Client: Which surface of the target does this nanobody cover?

Consultant: A mostly helical patch, with adjoining loops, on an anti-sigma factor antagonist from Actinomadura. The structures and outcomes alike are computed predictions, not measurements.

Client: Here is the target: MAVMPDASSSGPNLGVDVEQSGPWLTAQLHGELDWATVSTLLERVGPLIAQEVPPQIALDLSGVTFSDSSGINAFIRLWKHASAAGGELVLLRPRPRMAELLTRTGVDRHILVLTMLPV

And the starting binder: EVQLVESGGGLVQPGGSLRLSCAASGFTFSSYFMSWVRQAPGKGLEWVATINPDGDLIDYVDSVKGRFTISRDNAKKSLYLQMNSLRAEDTAVYYCAKDEFGSPEPAYRGQGTLVTVSS

This is the structural model for those sequences.
């Protein structure tokens, strides 16, 4: 019998909440990004990129408390996917730790990082 | 246990070339950003180049752009740095680093390989 309470899973989970903000589809992320959770991000956001022409996707990082390399690389994969579809993907409100990681990896020189969405 | 072993350093004349290699073990190499960093005599560590897990997002420090090429072979768990048009200021111990997002220093780097460019 496999009953998994929200708080007792084998590590912090990743939550993804999607909402429309003007022309933007915003995926608000909560929790930790690592090899165990990155598939949740890709499965939730990948279809959004596919259904919009052109996609305008924001990944809201304000709820992301941790990421390893696999999480950061997932942002790159999604950004390339959106760009190939003629759209765009931006990163929104990274916490100071995440912002440092985006700088150290060079991601913020390739993917636009914002504190608020354009109108 | 993370292990990184650099090789390929040596003495070379200005304008020459060297190819550095790094053999990795003890972690899932294909899931991580990898970097080269260097330390010139009497100086601190300087970041040189970074490559993402997929090998399709690469960044260099400005002083080596156009001269150095970072690459990786995930099947061989190996990282490389092709260094062309070497200059005296490239003289340093070069380290391969696993780019971990929890430390201000590379948490995991090898023992380094010495590159000496004699003018």
């Amino acid at each position: 019998m496999a009953v998994m309470p929200d708080a007792s899973s084998s590590g912090p989970n990743l939550g993804v909440d999607v909402e429309q903000s003007g022309p933007w589809l915003t995926a608000q992320l909560h929790g930790e990004l690592d090899w165990a959770t990155v598939s949740t991000l890709l499965e939730r956001v990948g279809p959004l990129i596919a259904q919009e022409v052109p996609p305008q996707i924001a990944l809201d990082l304000s709820g992301v408390t941790f990421s390893d390399s696999s999480g950061i690389n997932a942002f790159i994969r999604l950004w390339k996917h959106a760009s190939a579809a003629g759209g765009e993907l931006v990163l929104l409100r990274p916490r100071p730790r995440m912002a440092e990681l985006l700088t150290r990896t060079g991601v913020d020189r390739h993917i636009l990082v914002l504190t608020m969405l354009p109108v | 246990e993370v292990q990184l072993v650099e090789s390929g350093g040596g003495l070379v004349q200005p304008g020459g070339s060297l190819r550095l290699s790094c053999a990795a073990s003890g972690f899932t190499f294909s899931s991580y950003f990898m970097s080269w960093v260097r330390q010139a005599p009497g100086k601190g560590l300087e970041w040189v180049a970074t490559i993402n897990p997929d090998g399709d997002l690469i960044d260099y420090v400005d002083s080596v752009k156009g001269r150095f090429t970072i690459s990786r072979d995930n099947a061989k768990k190996s990282l490389y740095l092709q260094m062309n048009s070497l200059r005296a200021e490239d003289t340093a111990v070069y380290y391969c680093a696993k780019d971990e997002f929890g430390s201000p220093e590379p948490a995991y780097r090898g023992q380094g390989t010495l590159v000496t460019v004699s003018s």

Numbering is sequential along each chain, with no antibody scheme. The binder's Pro53, in CDR2, rests against target Asn73. What would you anticipate from P53Y?

Consultant: A large decline in predicted binding. No reliable pose emerges, so I can only infer that the loop needs proline's rigidity or compactness. The starting sequence remains the working design.

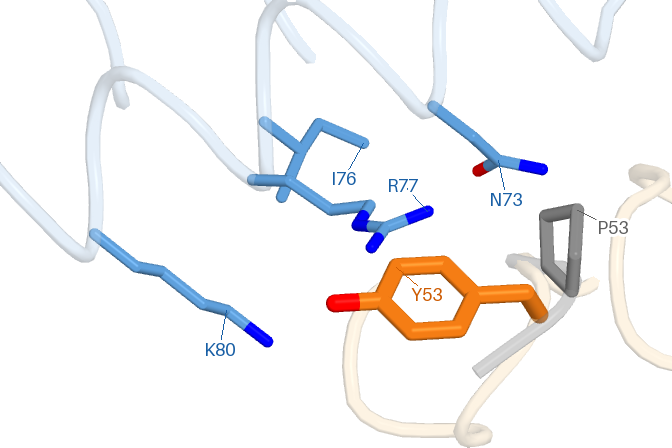
P53Y near target Asn73, Ile76, Arg77 and Lys80, with the old side chain gray, the new one orange and target residues blue. Each close-up shows one of several predicted models, with close polar atoms joined by dashes; the text goes by what most predictions agree on, which may be fewer bonds.

Client: Binder Asp56, also in CDR2, lies against target Lys80. Could D56T cost some grip?

Consultant: Yes, the predicted grip loosens, so aspartate stays. The variant's placement is uncertain, but removing a negative charge beside a lysine is a plausible cost.

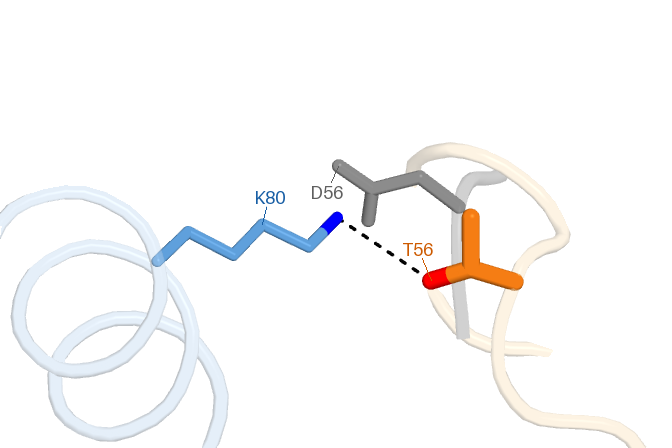
D56T beside target Lys80.

Client: Gly102, in the binder's CDR3, only grazes target Arg97. Should G102R count as a gain-of-binding variant?

Consultant: Yes, it gains predicted binding and enters the working design. Arginine also just grazes Arg97, so the contacts don't explain the gain.

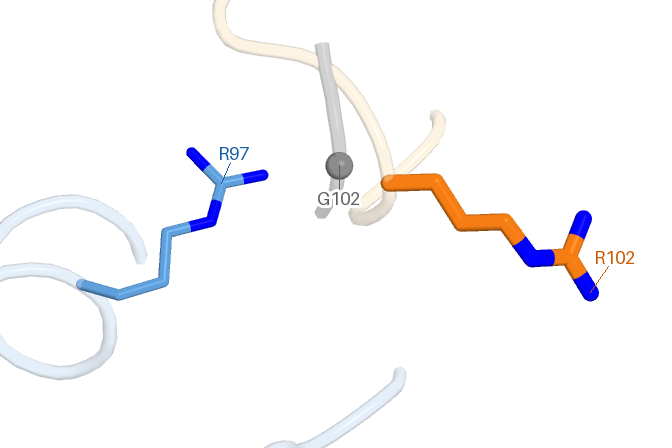
G102R beside target Arg97.

Client: Binder Pro53 touches target Asn73, while binder Asp56 meets target Lys80, with a backbone hydrogen bond. Would P53Y plus D56L bind more weakly than the working design, or more strongly?

Consultant: Much more weakly, by prediction, and neither is kept. Tyr53 hydrogen-bonds to target Ser69 and the Ser70 backbone, and Leu56 lies against target Arg77 and Lys80. However, binder Asp54 loses its hydrogen bond to target Asn73, and binder Phe101 loses its hold on target Ile72 and Arg97. The new contacts may come at the expense of better ones.

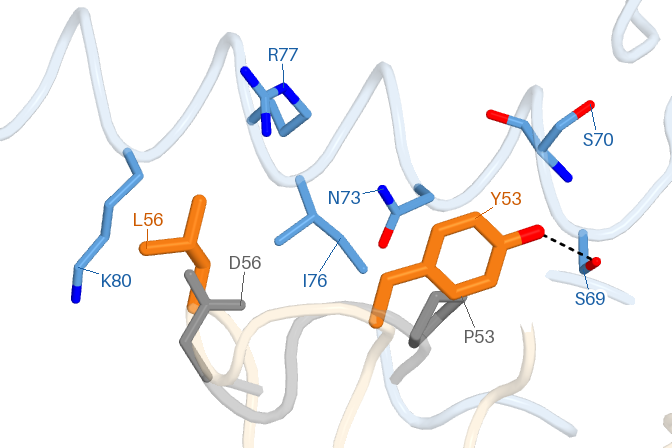
P53Y and D56L among target Ser69, Ser70, Asn73, Arg77 and Lys80.

Client: With Arg102 now in the binder, what's P53Y alone likely to do, replacing that proline against target Asn73?

Consultant: Greatly diminish predicted binding, so proline stays. There is no dependable pose, but the tyrosine appears harmful with or without the mutation at 56.

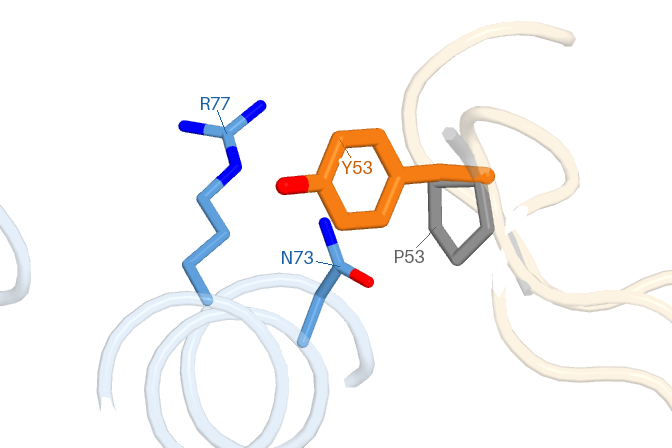
P53Y, laid onto the earlier design's pose, near target Asn73 and Arg77.

Client: Binder Tyr32, in CDR1, brushes target Ser69, and Leu57, in CDR2, sits against target Ile76 and His110. How would binding shift with Y32L and L57F?

Consultant: It is predicted to strengthen, and both join the working design. Leu32 still only brushes Ser69. Phe57 keeps leucine's partners and adds target Trp79, Gly106 and Val107. Binder Asp59 gains a hydrogen bond to target His110, though binder Asn52 leaves target Ile76 and binder Phe101 loses its backbone bond to target Arg97. The ring probably fills a hydrophobic patch more fully, but the pairing prevents crediting either mutation alone.

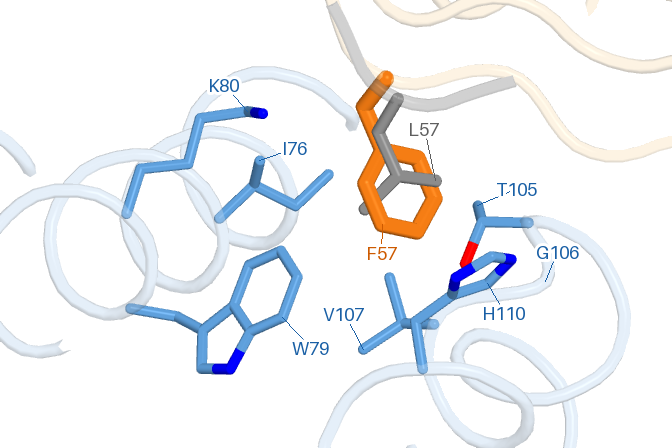
L57F among target Ile76, Trp79, Gly106, Val107 and His110.

Client: Binder Ser31, in CDR1, scarcely reaches target Ser69, and binder Asp56 has its contact and backbone bond with target Lys80. What would you expect from S31G with D56A?

Consultant: A steep decline in computed binding, so both are dropped. No trustworthy pose shows why. Glycine might loosen CDR1, and alanine removes the charge near Lys80.

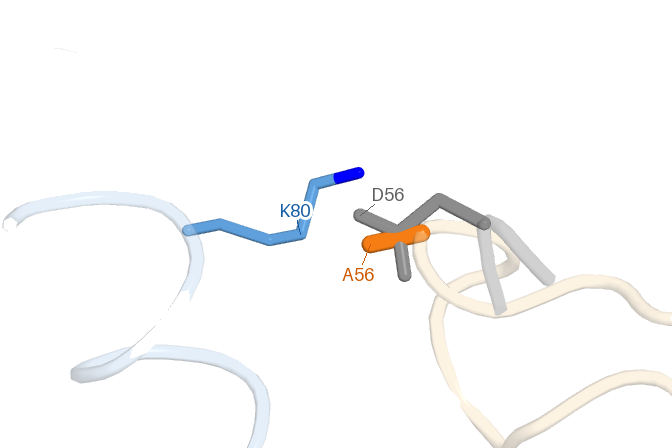
D56A beside target Lys80.

Client: Asp59, in the binder's CDR2, touches target Gly106, forms a salt bridge with Arg109 and hydrogen-bonds to His110. Could D59A loosen the grip?

Consultant: Yes, the modelled grip loosens, and aspartate is retained. Alanine keeps only the Gly106 contact. Its methyl group cannot pair with Arg109 or His110, which likely accounts for the loss.

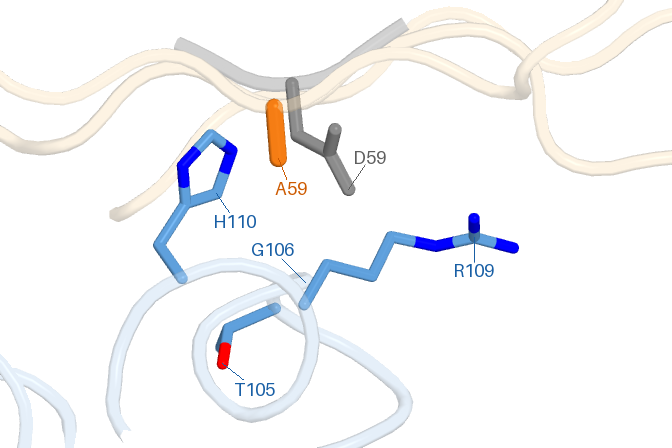
D59A near target Gly106, Arg109 and His110.

Client: Binder Asp54, in CDR2, hydrogen-bonds to target Asn73 and forms a salt bridge with Arg77. Binder Phe57 covers the patch around target Trp79. Is D54N with F57L a gain-of-binding variant?

Consultant: No, it loses a great deal of predicted binding and is set aside. Asn54 keeps the hydrogen bond but, being neutral, loses the salt bridge. Leu57 reaches only target Ile76 and His110, and binder Asp59 loses its bond to that histidine. Lost charge pairing and reduced packing may both contribute.

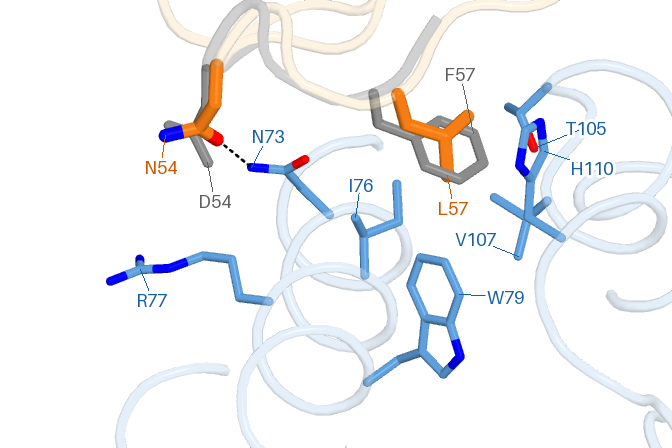
D54N and F57L near target Asn73, Ile76, Arg77, Trp79 and His110.

Client: Binder Phe57 spans target Ile76, Trp79, Gly106, Val107 and His110, while Pro104, in CDR3, has no lasting target contact. Would F57W with P104E be weaker or stronger?

Consultant: Far weaker, the prediction says, so neither carries forward. Trp57 hydrogen-bonds to the backbone of target Thr105 but gives up Gly106. Binder Asp56 trades packing for a salt bridge with target Lys80, while binder Asp59 loses its packing against target Arg109 and its bond to His110. The larger ring may displace its neighbours, though replacing proline could also reshape CDR3.

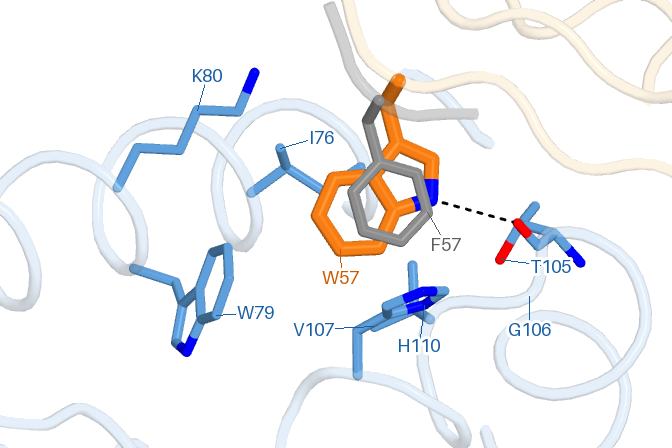
F57W among target Ile76, Trp79, Thr105, Gly106, Val107 and His110.

Client: Binder Asp54 engages target Asn73 and Arg77, and binder Asp56 engages target Lys80. What are D54L and D56Y together likely to do?

Consultant: Sharply diminish expected binding, so both aspartates stay. The variant has no convincing placement. Swapping acids for bulky, uncharged side chains probably suits this positive stretch poorly.

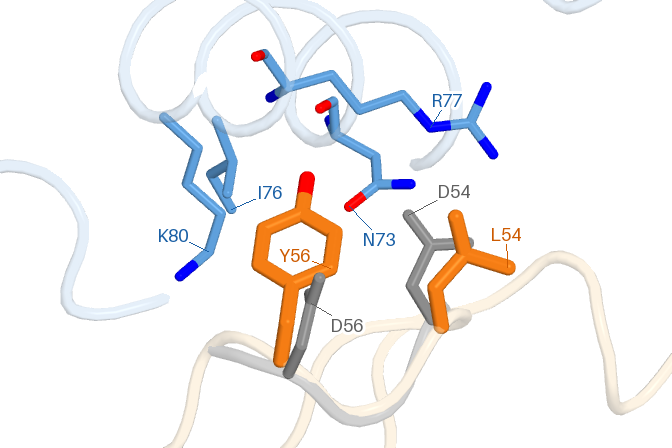
D54L and D56Y, laid onto the earlier design's pose, near target Asn73, Arg77 and Lys80.

Client: How would binding shift with F57M, replacing the binder's ring on the patch around target Ile76 and Trp79?

Consultant: It is predicted to weaken, so phenylalanine remains. Methionine holds target Ile76, Val107 and His110 but misses Trp79 and Gly106. A slender, flexible chain seems to cover this surface less well than a flat ring.

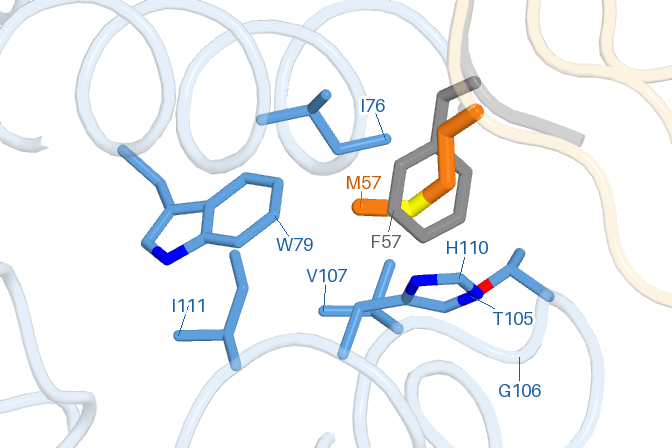
F57M among target Ile76, Trp79, Gly106, Val107 and His110.

Client: Binder Phe57 covers that same patch, and binder Arg102 skims target Phe66 and Arg97. What would you anticipate from F57M plus R102Y?

Consultant: A large predicted decline, leaving the working design unchanged. Met57 again misses target Trp79 and Gly106, and Tyr102 makes no consistent contact. Target Arg109 also loses packing from binder Asp59 and a salt bridge from binder Asp62. Since F57M alone costs less, R102Y probably adds to the damage.

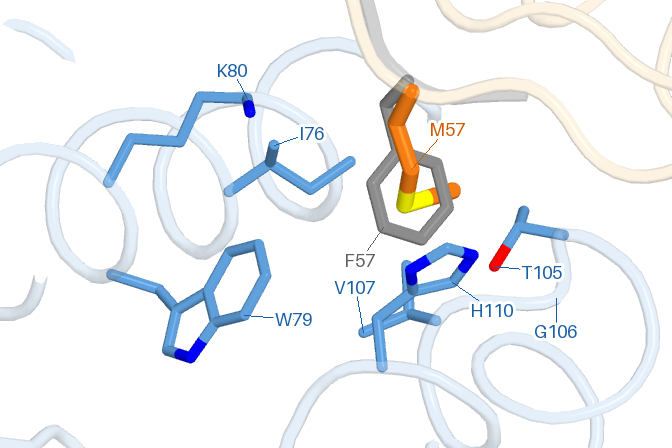
F57M near target Ile76, Trp79, Lys80, Val107 and His110.

Client: Phe33, in the binder's CDR1, nestles against target Ser69, Ile72, Asn73, Ile76 and Thr105. Could F33N cost it grip?

Consultant: Yes, the computed grip loosens drastically, and the mutation is dropped. No reliable pose results, but a small polar amide is presumably a poor substitute for a ring against those isoleucines.

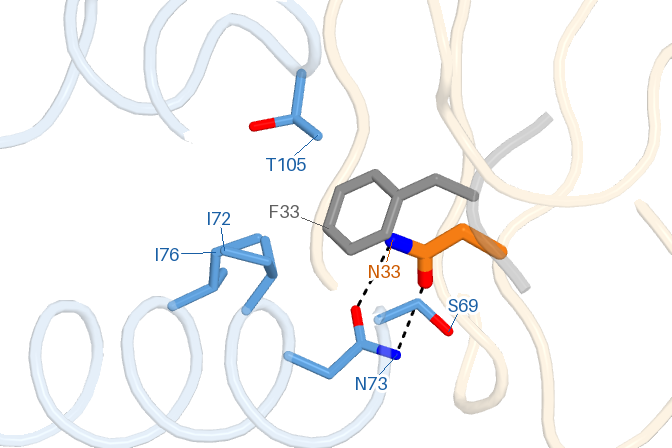
F33N among target Ser69, Ile72, Asn73, Ile76 and Thr105.

Client: Binder Asn52, in CDR2, hydrogen-bonds to target Asn73. Should N52L be considered a gain of binding?

Consultant: No, predicted binding falls a long way, so asparagine stays. The pose is uncertain, but leucine's side chain cannot hydrogen-bond, which suggests that this site needs a polar group.

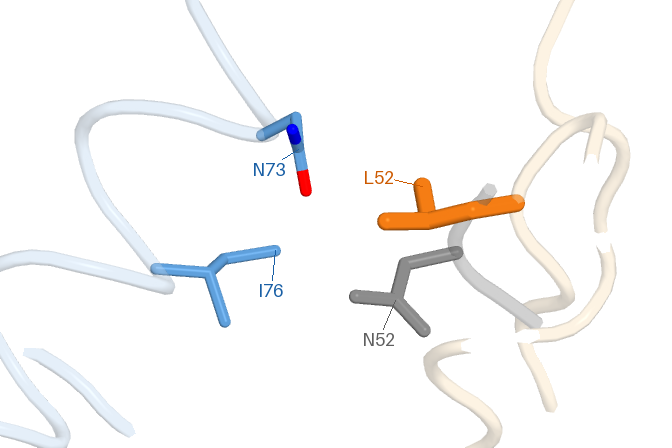
N52L near target Asn73 and Ile76.

Client: Binder Ile58, in CDR2, has only glancing contact with target His110. Would I58K bind more weakly or more strongly?

Consultant: More strongly, by prediction, and it is kept. Lysine hardly touches His110 either. Binder Phe101 regains its backbone hydrogen bond to target Arg97. Target Arg109 loses packing from binder Asp59 and the salt bridge from binder Asp62, but is no longer near the like charge of binder Lys65. The benefit may be indirect, and these mixed changes don't settle its cause.

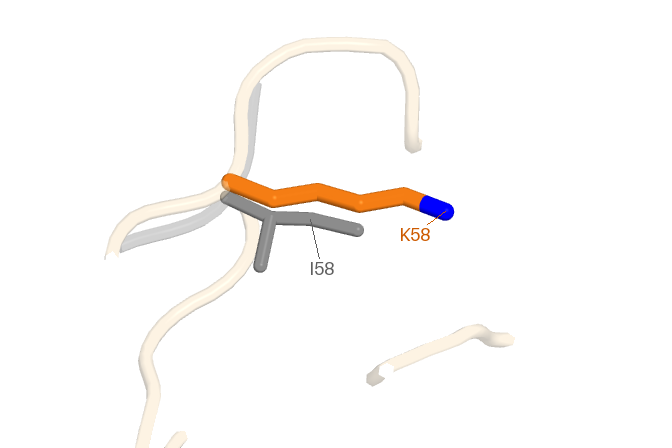
I58K, with no target residue close enough to be drawn.

Client: Which design comes out best overall?

Consultant: The one carrying Y32L, L57F, I58K and G102R. It is predicted to bind far better than the start, with a confidently modelled interface: EVQLVESGGGLVQPGGSLRLSCAASGFTFSSLFMSWVRQAPGKGLEWVATINPDGDFKDYVDSVKGRFTISRDNAKKSLYLQMNSLRAEDTAVYYCAKDEFRSPEPAYRGQGTLVTVSS

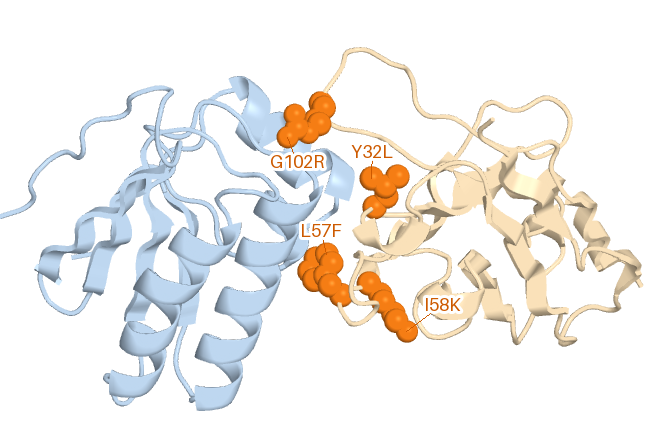
The whole final complex, with the target pale blue, the binder pale orange and side chains that differ from the start as orange spheres.

Client: So what does this target want from a binder?

Consultant: The predictions favor aromatic packing bordered by polar and acidic groups. Binder Phe33 covers target Ile72 and Ile76, and binder Phe57 extends over target Trp79 and Val107. Binder Asn52 and Asp54 hydrogen-bond to target Asn73, with a compact proline between them. The binder's Asp54, Asp56 and Asp59 face target Arg77, Lys80 and Arg109, respectively. Binder Phe101 against target Leu101, and binder Asp99 paired with target Arg104, also belong to the interface, though no variant tests them.

Off the main contact surface, the predictions favor Lys58 and Arg102 in the binder, for unclear reasons. They argue against removing the CDR2 acids, or placing asparagine at 33, leucine at 52, tyrosine at 53 or methionine at 57. Be wary, too, of bulkier side chains that make a new hydrogen bond while established contacts slip away.